Client: The target is a DNA-binding MarR family transcriptional regulator from Actinomycetes: MHSSDAPEGASPPDKLWSLVTWLVGHVYVDSRRLVTDAFGNSTSRTDLAVLAGLAEYGPVSQAVLGRRLGMNLGDMVAVLKRLEAQAWVTRREDPQDRRRHTIAITDDGAAALDRLEERALAAQAELLEPLSPPQREQLVTLLQTIVGHHRDYRRPEGGASGTPA

The starting nanobody, numbered sequentially, is: QVQLQESGGGLVQAGGSLRLSCAASGSISNFYSMGWYRQAPGKQRELVAAINNVGDTTYANSVKGRFTISRDNAANTVYLQMNSLKPEDTAVYYCNVEEAVTRYDEISYWGQGTQVTVSS

Backbone model:
């Protein structure tokens, strides 16, 4: 028998319920749980991001990869070590500067990317279940707009460019 | 200028243990990653274990549960405790440290390697 002895509790205050920053925080918690369940404990959404980037860009320096993905050095190093440990990427000295590295996805990494993408899409479908297909499309577009603005991603030639913070 | 000195390699029977150490000389306070790679004859160099500046560790699947990496930041030294050694662990083990240059960029330093030989 469950006994509720909570003091006078309340749903979130109306002022918080209308704040995007508060709402995104709660959506993030549920998103993290669903992705963790889908990926298991040995992989993360940043593993997916790095593999996807390498599959699309081809072999690139660690610095270029970090800038394009908006990942700081500490996070990028952690992800790359994890992916190397699984032989999903290779890392070798840049022939023009042996203190730097060129990163490339392996065949095993590409196979892992396919599996992680399938799991990520399943987790996304579960997260967005209460939304209609047009609402899901609108949400993606709105989030891309916000992400693009704050990351200073350069898309067309001559646009503003900067290092993501 | 960073120099790395590995020690602790040698010959050991299967099931035995070895402890590798790698001391970094020079004024280095911003290593993001220290770790160990190995290369057996005819094989590509592979990551064995890595540890970052906050203590998070990564291990190759082949060594999980048998090897433990640790670091002493005050001494700029990284250690690899290798237990339950197998003949397939036979390789030259290389110390690797990575120093941040920019927000996105780093440079690597490598040791000269220490031989580990595990006899059956």
């Amino acid at each position: 028998m469950h006994s509720s002895d909570a003091p006078e509790g309340a749903s979130p205050p109306d002022k918080l319920w209308s704040l995007v920053t508060w709402l995104v925080g709660h959506v993030y918690v549920d998103s993290r749980r669903l992705v963790t369940d889908a990926f298991g404990n040995s992989t993360s959404r940043t593993d997916l991001a790095v593999l996807a980037g390498l599959a699309e860009y081809g072999p690139v320096s660690q610095a270029v990869l970090g800038r394009r993905l908006g990942m700081n050095l500490g996070d990028m190093v952690a992800v790359l070590k994890r992916l190397e440990a699984q032989a999903w990427v290779t890392r070798r000295e840049d022939p023009q500067d042996r203190r730097r590295h060129t990163i490339a996805i392996t065949d095993d990494g590409a196979a892992a990317l396919d599996r992680l993408e399938e799991r990520a899409l399943a987790a996304q479908a579960e997260l967005l279940e209460p939304l209609s297909p047009p609402q899901r499309e609108q949400l993606v577009t709105l989030l891309q707009t916000i992400v693009g603005h704050h990351r200073d991603y350069r898309r067309p030639e001559g646009g503003a460019s900067g290092t993501p913070a | 200028q960073v120099q790395l000195q590995e020690s602790g390699g040698g010959l050991v029977q299967a099931g035995g243990s070895l402890r590798l150490s790698c001391a970094a000389s020079g004024s280095i306070s911003n290593f993001y990653s220290m770790g160990w790679y190995r290369q057996a004859p005819g094989k590509q160099r592979e990551l064995v274990a890595a540890i970052n500046n906050v203590g998070d560790t990564t291990y190759a699947n082949s060594v999980k549960g048998r090897f433990t990496i640790s670091r002493d930041n005050a001494a700029n030294t990284v250690y690899l405790q290798m237990n339950s050694l197998k003949p397939e662990d036979t390789a030259v083990y290389y110390c690797n440290v990575e120093e941040a240059v920019t927000r996105y960029d780093e440079i690597s330093y490598w040791g000269q390697g220490t031989q580990v030989t595990v006899s059956s």

Consultant: Every structure and effect on binding here comes from computational prediction, not measurement.

Client: Do S33N and T102E together disrupt the binder's association with the target?

Consultant: Yes, association is predicted to suffer. Originally, S33 in CDR1 grazes the target's V77 and K81, and T102 in CDR3 grazes its L73. The mutant has no reliable pose, so neither substitution can be singled out. The starting sequence remains the working design.

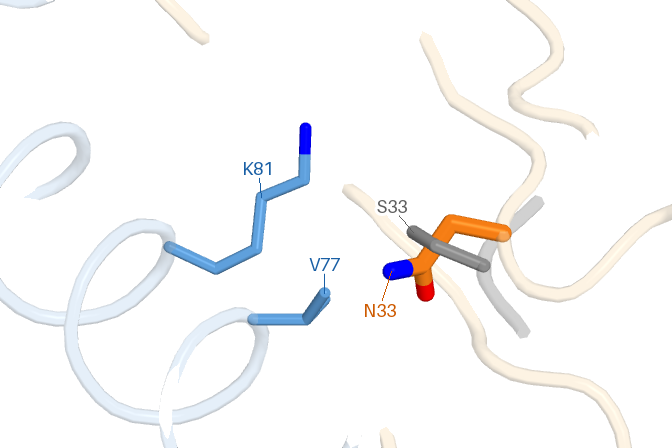
S33N beside target V77 and K81, with the old side chain gray, the new one orange and target residues blue, as in all the close-ups. The close-ups each come from a single predicted structure, whose polar contacts are dashed; the text goes by what most predictions agree on, which may be fewer bonds.

Client: Classify the effect of T58I with R103Q on interface affinity: enhancing, neutral, or detrimental?

Consultant: Neutral, as predicted, so neither is kept. In CDR2, I58 rests against target K81 as threonine does, and also reaches R82. In CDR3, Q103 preserves arginine's hydrogen bond to target L73, which runs between backbones and so needs no particular side chain. Elsewhere, binder S108 loses its hydrogen bond to target H101.

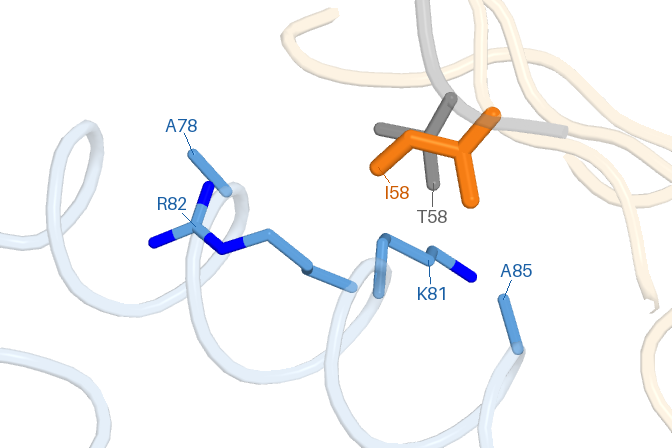
T58I with target A78, K81, R82 and A85.

Client: Describe the change in predicted affinity resulting from T102Y and I107E.

Consultant: Predicted affinity falls, and the pair is dropped. In the working design's CDR3, T102 only brushes target L73, while I107 lies against target R99. Glutamate might seem a natural partner for that arginine, but the mutant cannot be placed with confidence, leaving the cause unclear.

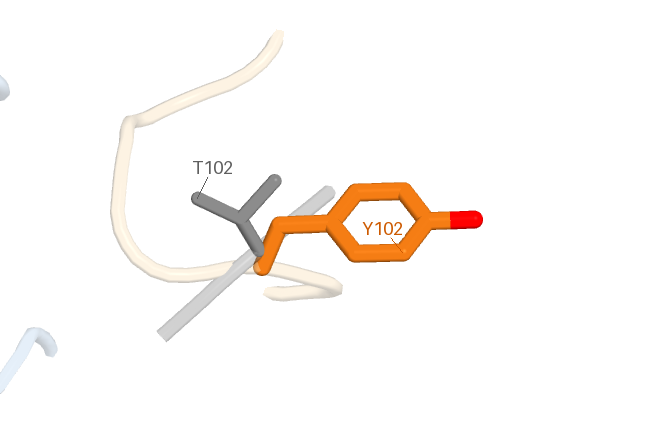
T102Y laid onto the earlier design's pose, with no target residue close enough to draw.

Client: Do Y59Q and E106D reduce the binder's affinity for the target?

Consultant: Yes, modelled affinity seems to decrease, so both are discarded. Y59 in CDR2 scarcely meets target A85, whereas E106 in CDR3 hydrogen-bonds to target Q62 and sits against Q62 and L73. Aspartate is one carbon shorter and may fall short of them, but that is a guess, with two substitutions and no dependable pose.

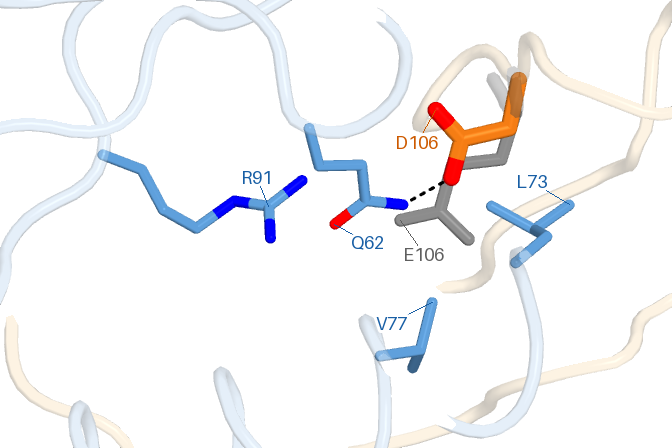
E106D with target Q62, L73, V77 and R91.

Client: What is your verdict on R103L, I107Y and S108D: a help, a hindrance, or neither for binding?

Consultant: A predicted hindrance, and the working design stands. All three are in CDR3, where R103 makes a backbone hydrogen bond with target L73, I107 leans on target R99, and S108 bonds to both the R99 backbone and target H101. No trustworthy pose emerges to show which substitution is responsible.

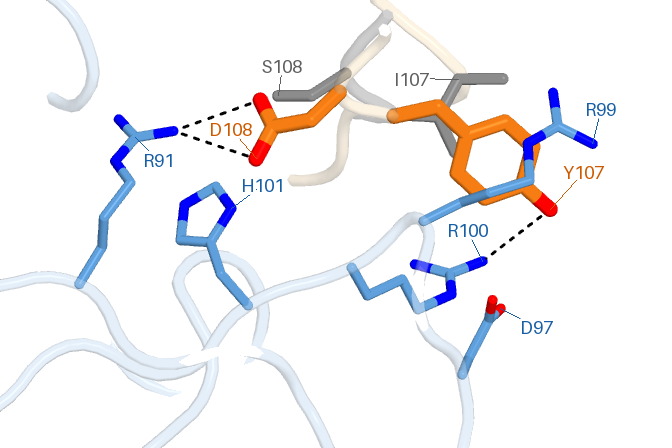
S108D and I107Y with target R91, D97, R99, R100 and H101.

Client: Do Y32L and D105E disrupt association?

Consultant: No, predicted association is strongly promoted, and this becomes the working design. In CDR1, tyrosine contacts target L73 and G74, while L32 contacts L73 and V77, a good hydrophobic match. In CDR3, E105 retains aspartate's salt bridge to target R100 but no longer presses on A63.

The interface also shifts. Binder N96 gains a hydrogen bond to target K81, and binder E98 settles against V77 and K81. Binder T58 eases off K81, Y104 leaves target M71, and R103 loses its backbone bond. The gain may reflect better overall seating, though neither substitution can claim it alone.

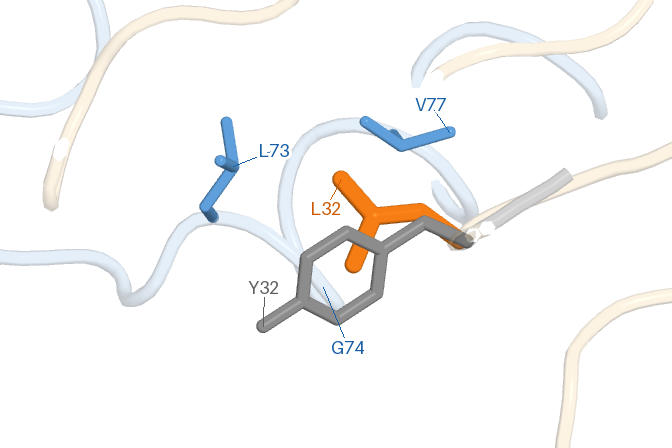
Y32L with target L73, G74 and V77.

Client: Is V101S with S108E enhancing, neutral, or detrimental?

Consultant: Neutral in the prediction, so the pair is not adopted. In CDR3, S101 gives up valine's faint contact with target R100. E108 keeps the backbone bond to target R99, adds a salt bridge to R91 and a hydrogen bond to H101, and nestles against R99 and H101. However, binder E98 loses its close fit against target V77 and K81, which may offset those additions.

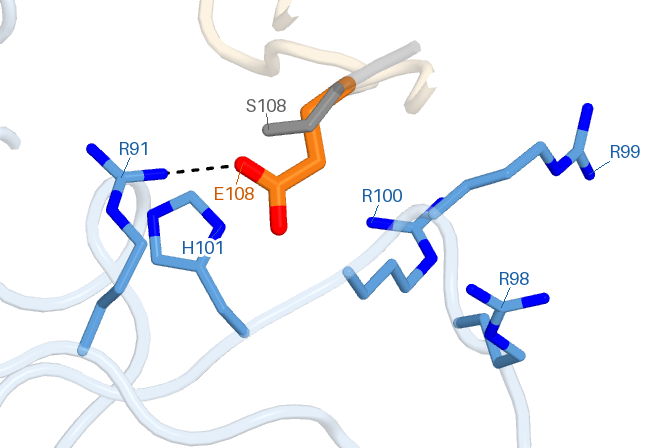
S108E with target R91, R98, R99, R100 and H101.

Client: How does predicted affinity change with T58E, A100D and V101G?

Consultant: It falls sharply, and none is kept. The original residues make only glancing contacts: T58 with target K81, R82 and A85, A100 with target L73, and V101 with target R100. The mutant has no convincing pose. A charge beside leucine or a loop loosened by glycine could be costly, but the contacts cannot settle it.

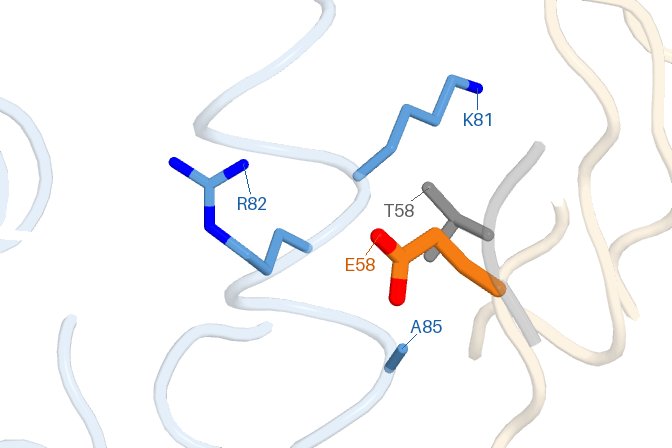
T58E with target K81, R82 and A85.

Client: Do T58Y, Y104Q and E105W reduce affinity?

Consultant: Yes, computed affinity seems to decrease, so the working design is unchanged. Y58 fits more closely against target K81 and R82 than threonine does. But Q104 merely skims target A63 and R67, where tyrosine lies against G66 and R67, and W105 trades the R100 salt bridge for faint contact with target S61 and A63. Binder N96 and E98 also lose contacts around target K81. Losing the charge pair plausibly contributes.

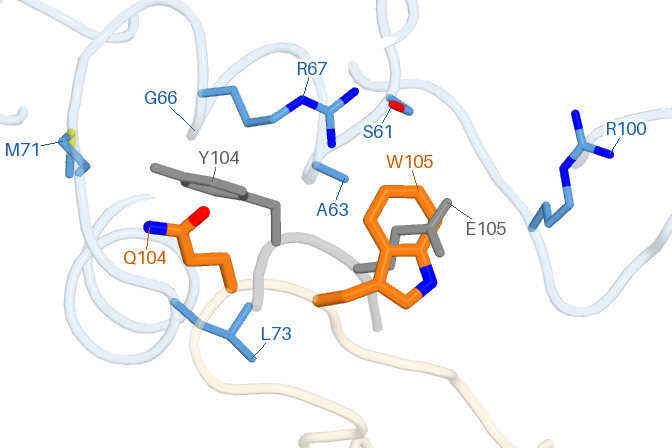
E105W and Y104Q with target S61, A63, G66, R67, M71, L73 and R100.

Client: Are E106P, I107L and S108N a help, a hindrance, or neither?

Consultant: Neither, really, by the prediction, and they are left behind. P106 loses the hydrogen bond to target Q62 but still rests on Q62 and L73, suggesting that bond is dispensable. L107 touches target R100 as well as R99. N108 keeps the backbone pairing with R99, adds another bond to that backbone, and contacts target H101. Elsewhere, binder T58 and E105 gain contact, while N96 and E98 lose some with target K81.

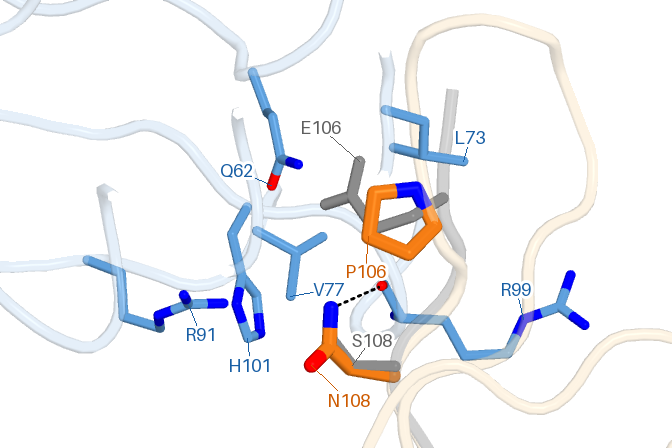
E106P and S108N with target Q62, L73, V77, R91, R99 and H101.

Client: Do L32R, N96D and Y104R disrupt association?

Consultant: Yes, modelled association is disrupted, and all are rejected. R32 keeps leucine's contact with target V77 but loses L73. In CDR3, D96 forfeits asparagine's hydrogen bond to target K81 and forms no salt bridge in its place. R104 abandons tyrosine's seat on target G66 and R67. Binder E98 also loosens against V77 and K81, though T58 gains contact with K81. These new charges seem to cost contacts without finding partners.

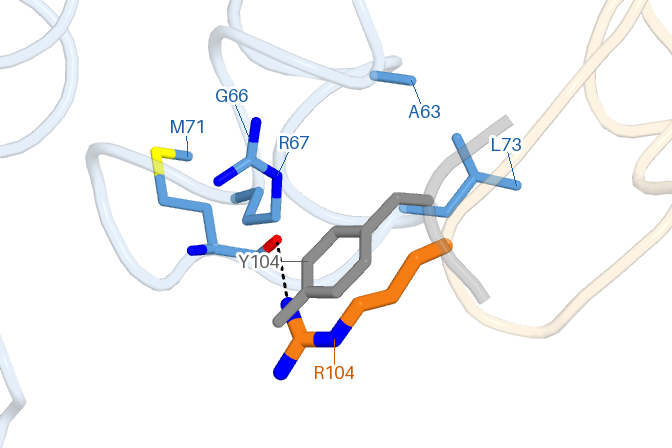
Y104R with target A63, G66, R67, M71 and L73.

Client: How would you classify T58Y with I107Q: enhancing, neutral, or detrimental?

Consultant: Detrimental to predicted affinity, so neither is carried forward. Y58 turns threonine's light touch into firm contact with target A78, K81 and R82. Q107 stays against target R99 and adds a hydrogen bond to it. The contacts don't explain the decline. Both mutants containing T58Y fare worse, but it never appears alone.

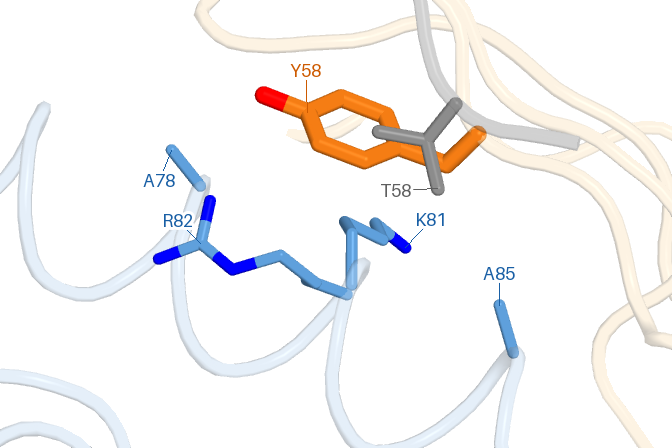
T58Y with target A78, K81, R82 and A85.

Client: Describe what S33V and Y104V do to predicted affinity.

Consultant: It holds steady, and the working design stays. V33 sits snugly against target V77 and K81, which serine only grazes, while V104 gives up target G66 and R67 for slight contact with A63 and L73. Binder L32 and E98 slip off V77, and N96 loses its K81 bond. Gains and losses may cancel, and tyrosine at 104 appears not to be indispensable.

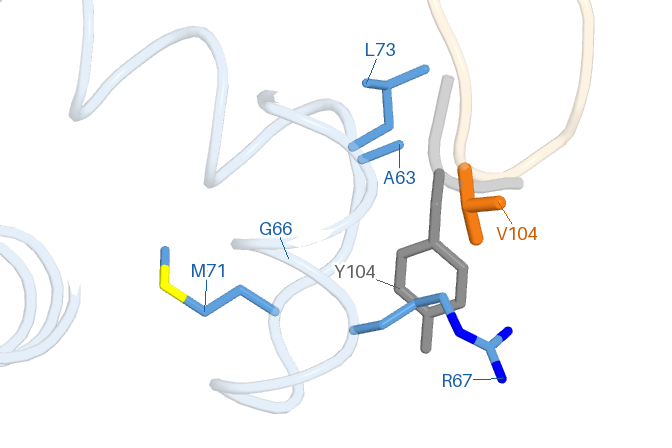
Y104V with target A63, G66, R67, M71 and L73.

Client: Do I107T and S108K reduce affinity?

Consultant: Yes, predicted affinity seems to drop steeply, and both are set aside. I107 and S108 normally hold target R99 through side-chain contact and a backbone bond, respectively. The mutant has no credible pose. Lysine may be repelled by the target's R91, R99 and R100, while threonine offers less nonpolar surface than isoleucine.

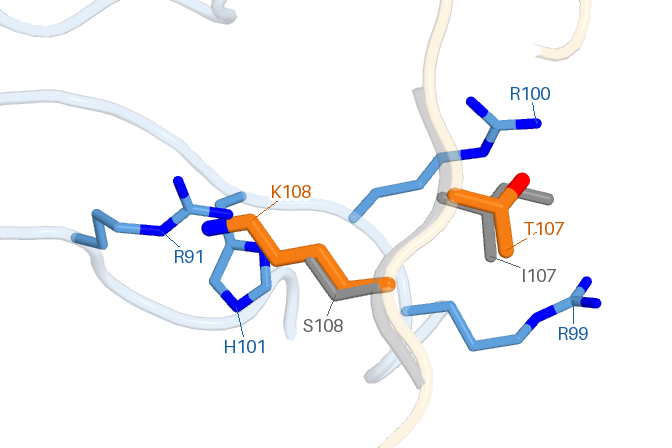
S108K and I107T laid onto the earlier design's pose, with target R91, R99, R100 and H101.

Client: And your verdict on I107Y with Y109I: a help, a hindrance, or neither?

Consultant: A predicted help, and this is the new working design. Y107 spans target R99 and R100, where isoleucine contacts only R99, and an aromatic ring suits arginine's long, flat-ended side chain. Binder position 109, also in CDR3, makes no consistent target contact either way, but could affect loop shape. I107Y fares poorly earlier alongside R103L and S108D, so context appears to matter.

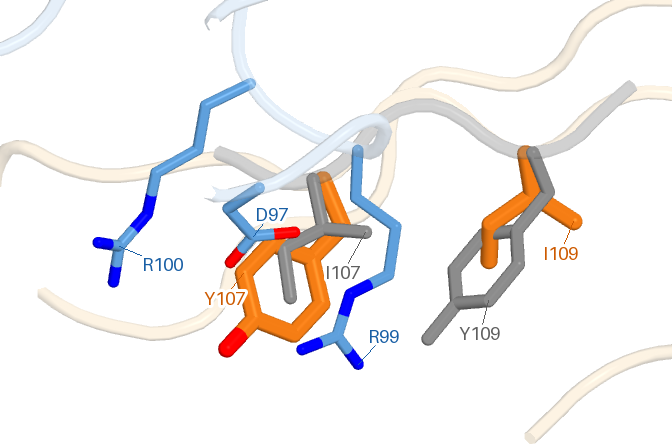
I107Y and Y109I with target D97, R99 and R100.

Client: Do S33A, T102A and E106Y disrupt association?

Consultant: No, computed association is promoted, and all three join the working design. Like their predecessors, A33 just brushes target V77 and K81, and A102 target L73. Y106 loses glutamate's hydrogen bond to target Q62 and its L73 contact, lying instead against Q62 and V77. Binder framework residue W110 now meets target H101. Covering hydrophobic V77 with a ring may help, though the alanines could also contribute.

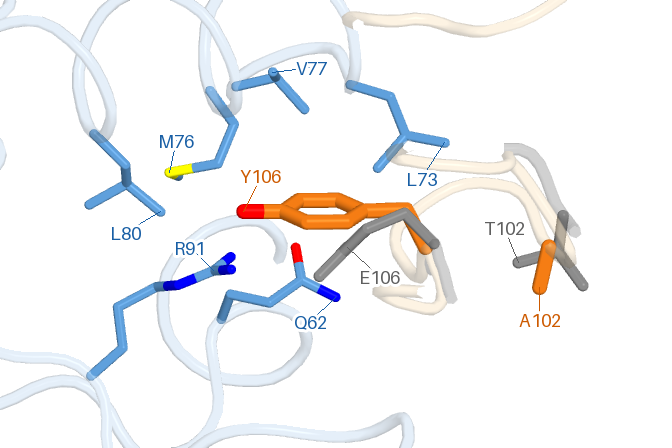
E106Y and T102A with target Q62, L73, M76, V77, L80 and R91.

Client: Which design is best overall?

Consultant: This last one, carrying Y32L, S33A, T102A, D105E, E106Y, I107Y and Y109I. It is predicted to bind far better than the start, with moderate confidence in the interface: QVQLQESGGGLVQAGGSLRLSCAASGSISNFLAMGWYRQAPGKQRELVAAINNVGDTTYANSVKGRFTISRDNAANTVYLQMNSLKPEDTAVYYCNVEEAVARYEYYSIWGQGTQVTVSS

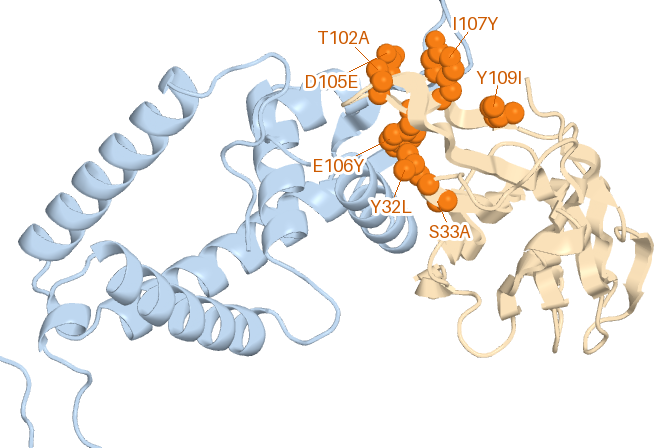
The final complex, with the target pale blue, the binder pale orange and side chains that differ from the start as orange spheres.

Client: What does this target want from a binder?

Consultant: The predictions favor nonpolar cover for the target's L73 and V77, with leucine at binder 32 and tyrosine at 106 reaching V77 from Q62. Around target K81, they retain hydrogen bonds from binder N96 and framework Y37, contact from L47 and A50, and E98's salt bridges to K81 and R91. Binder Y104 covers target G66 and R67, though it seems less critical.

At the target's R99 and R100, they favor an acid at binder 105, tyrosine at 107, and a backbone bond from 108, where serine serves and glutamate or asparagine appears tolerated. Small residues suffice at binder 33 and 102.

Since substitutions come in groups, the cautions are inferences. The predictions disfavor mutants with lysine or aspartate at binder 108, polar residues at 107, tyrosine at 58, no acid at 105, or new charges near the target's L73. Extra contacts alone, even with complementary charges, do not ensure better predicted binding.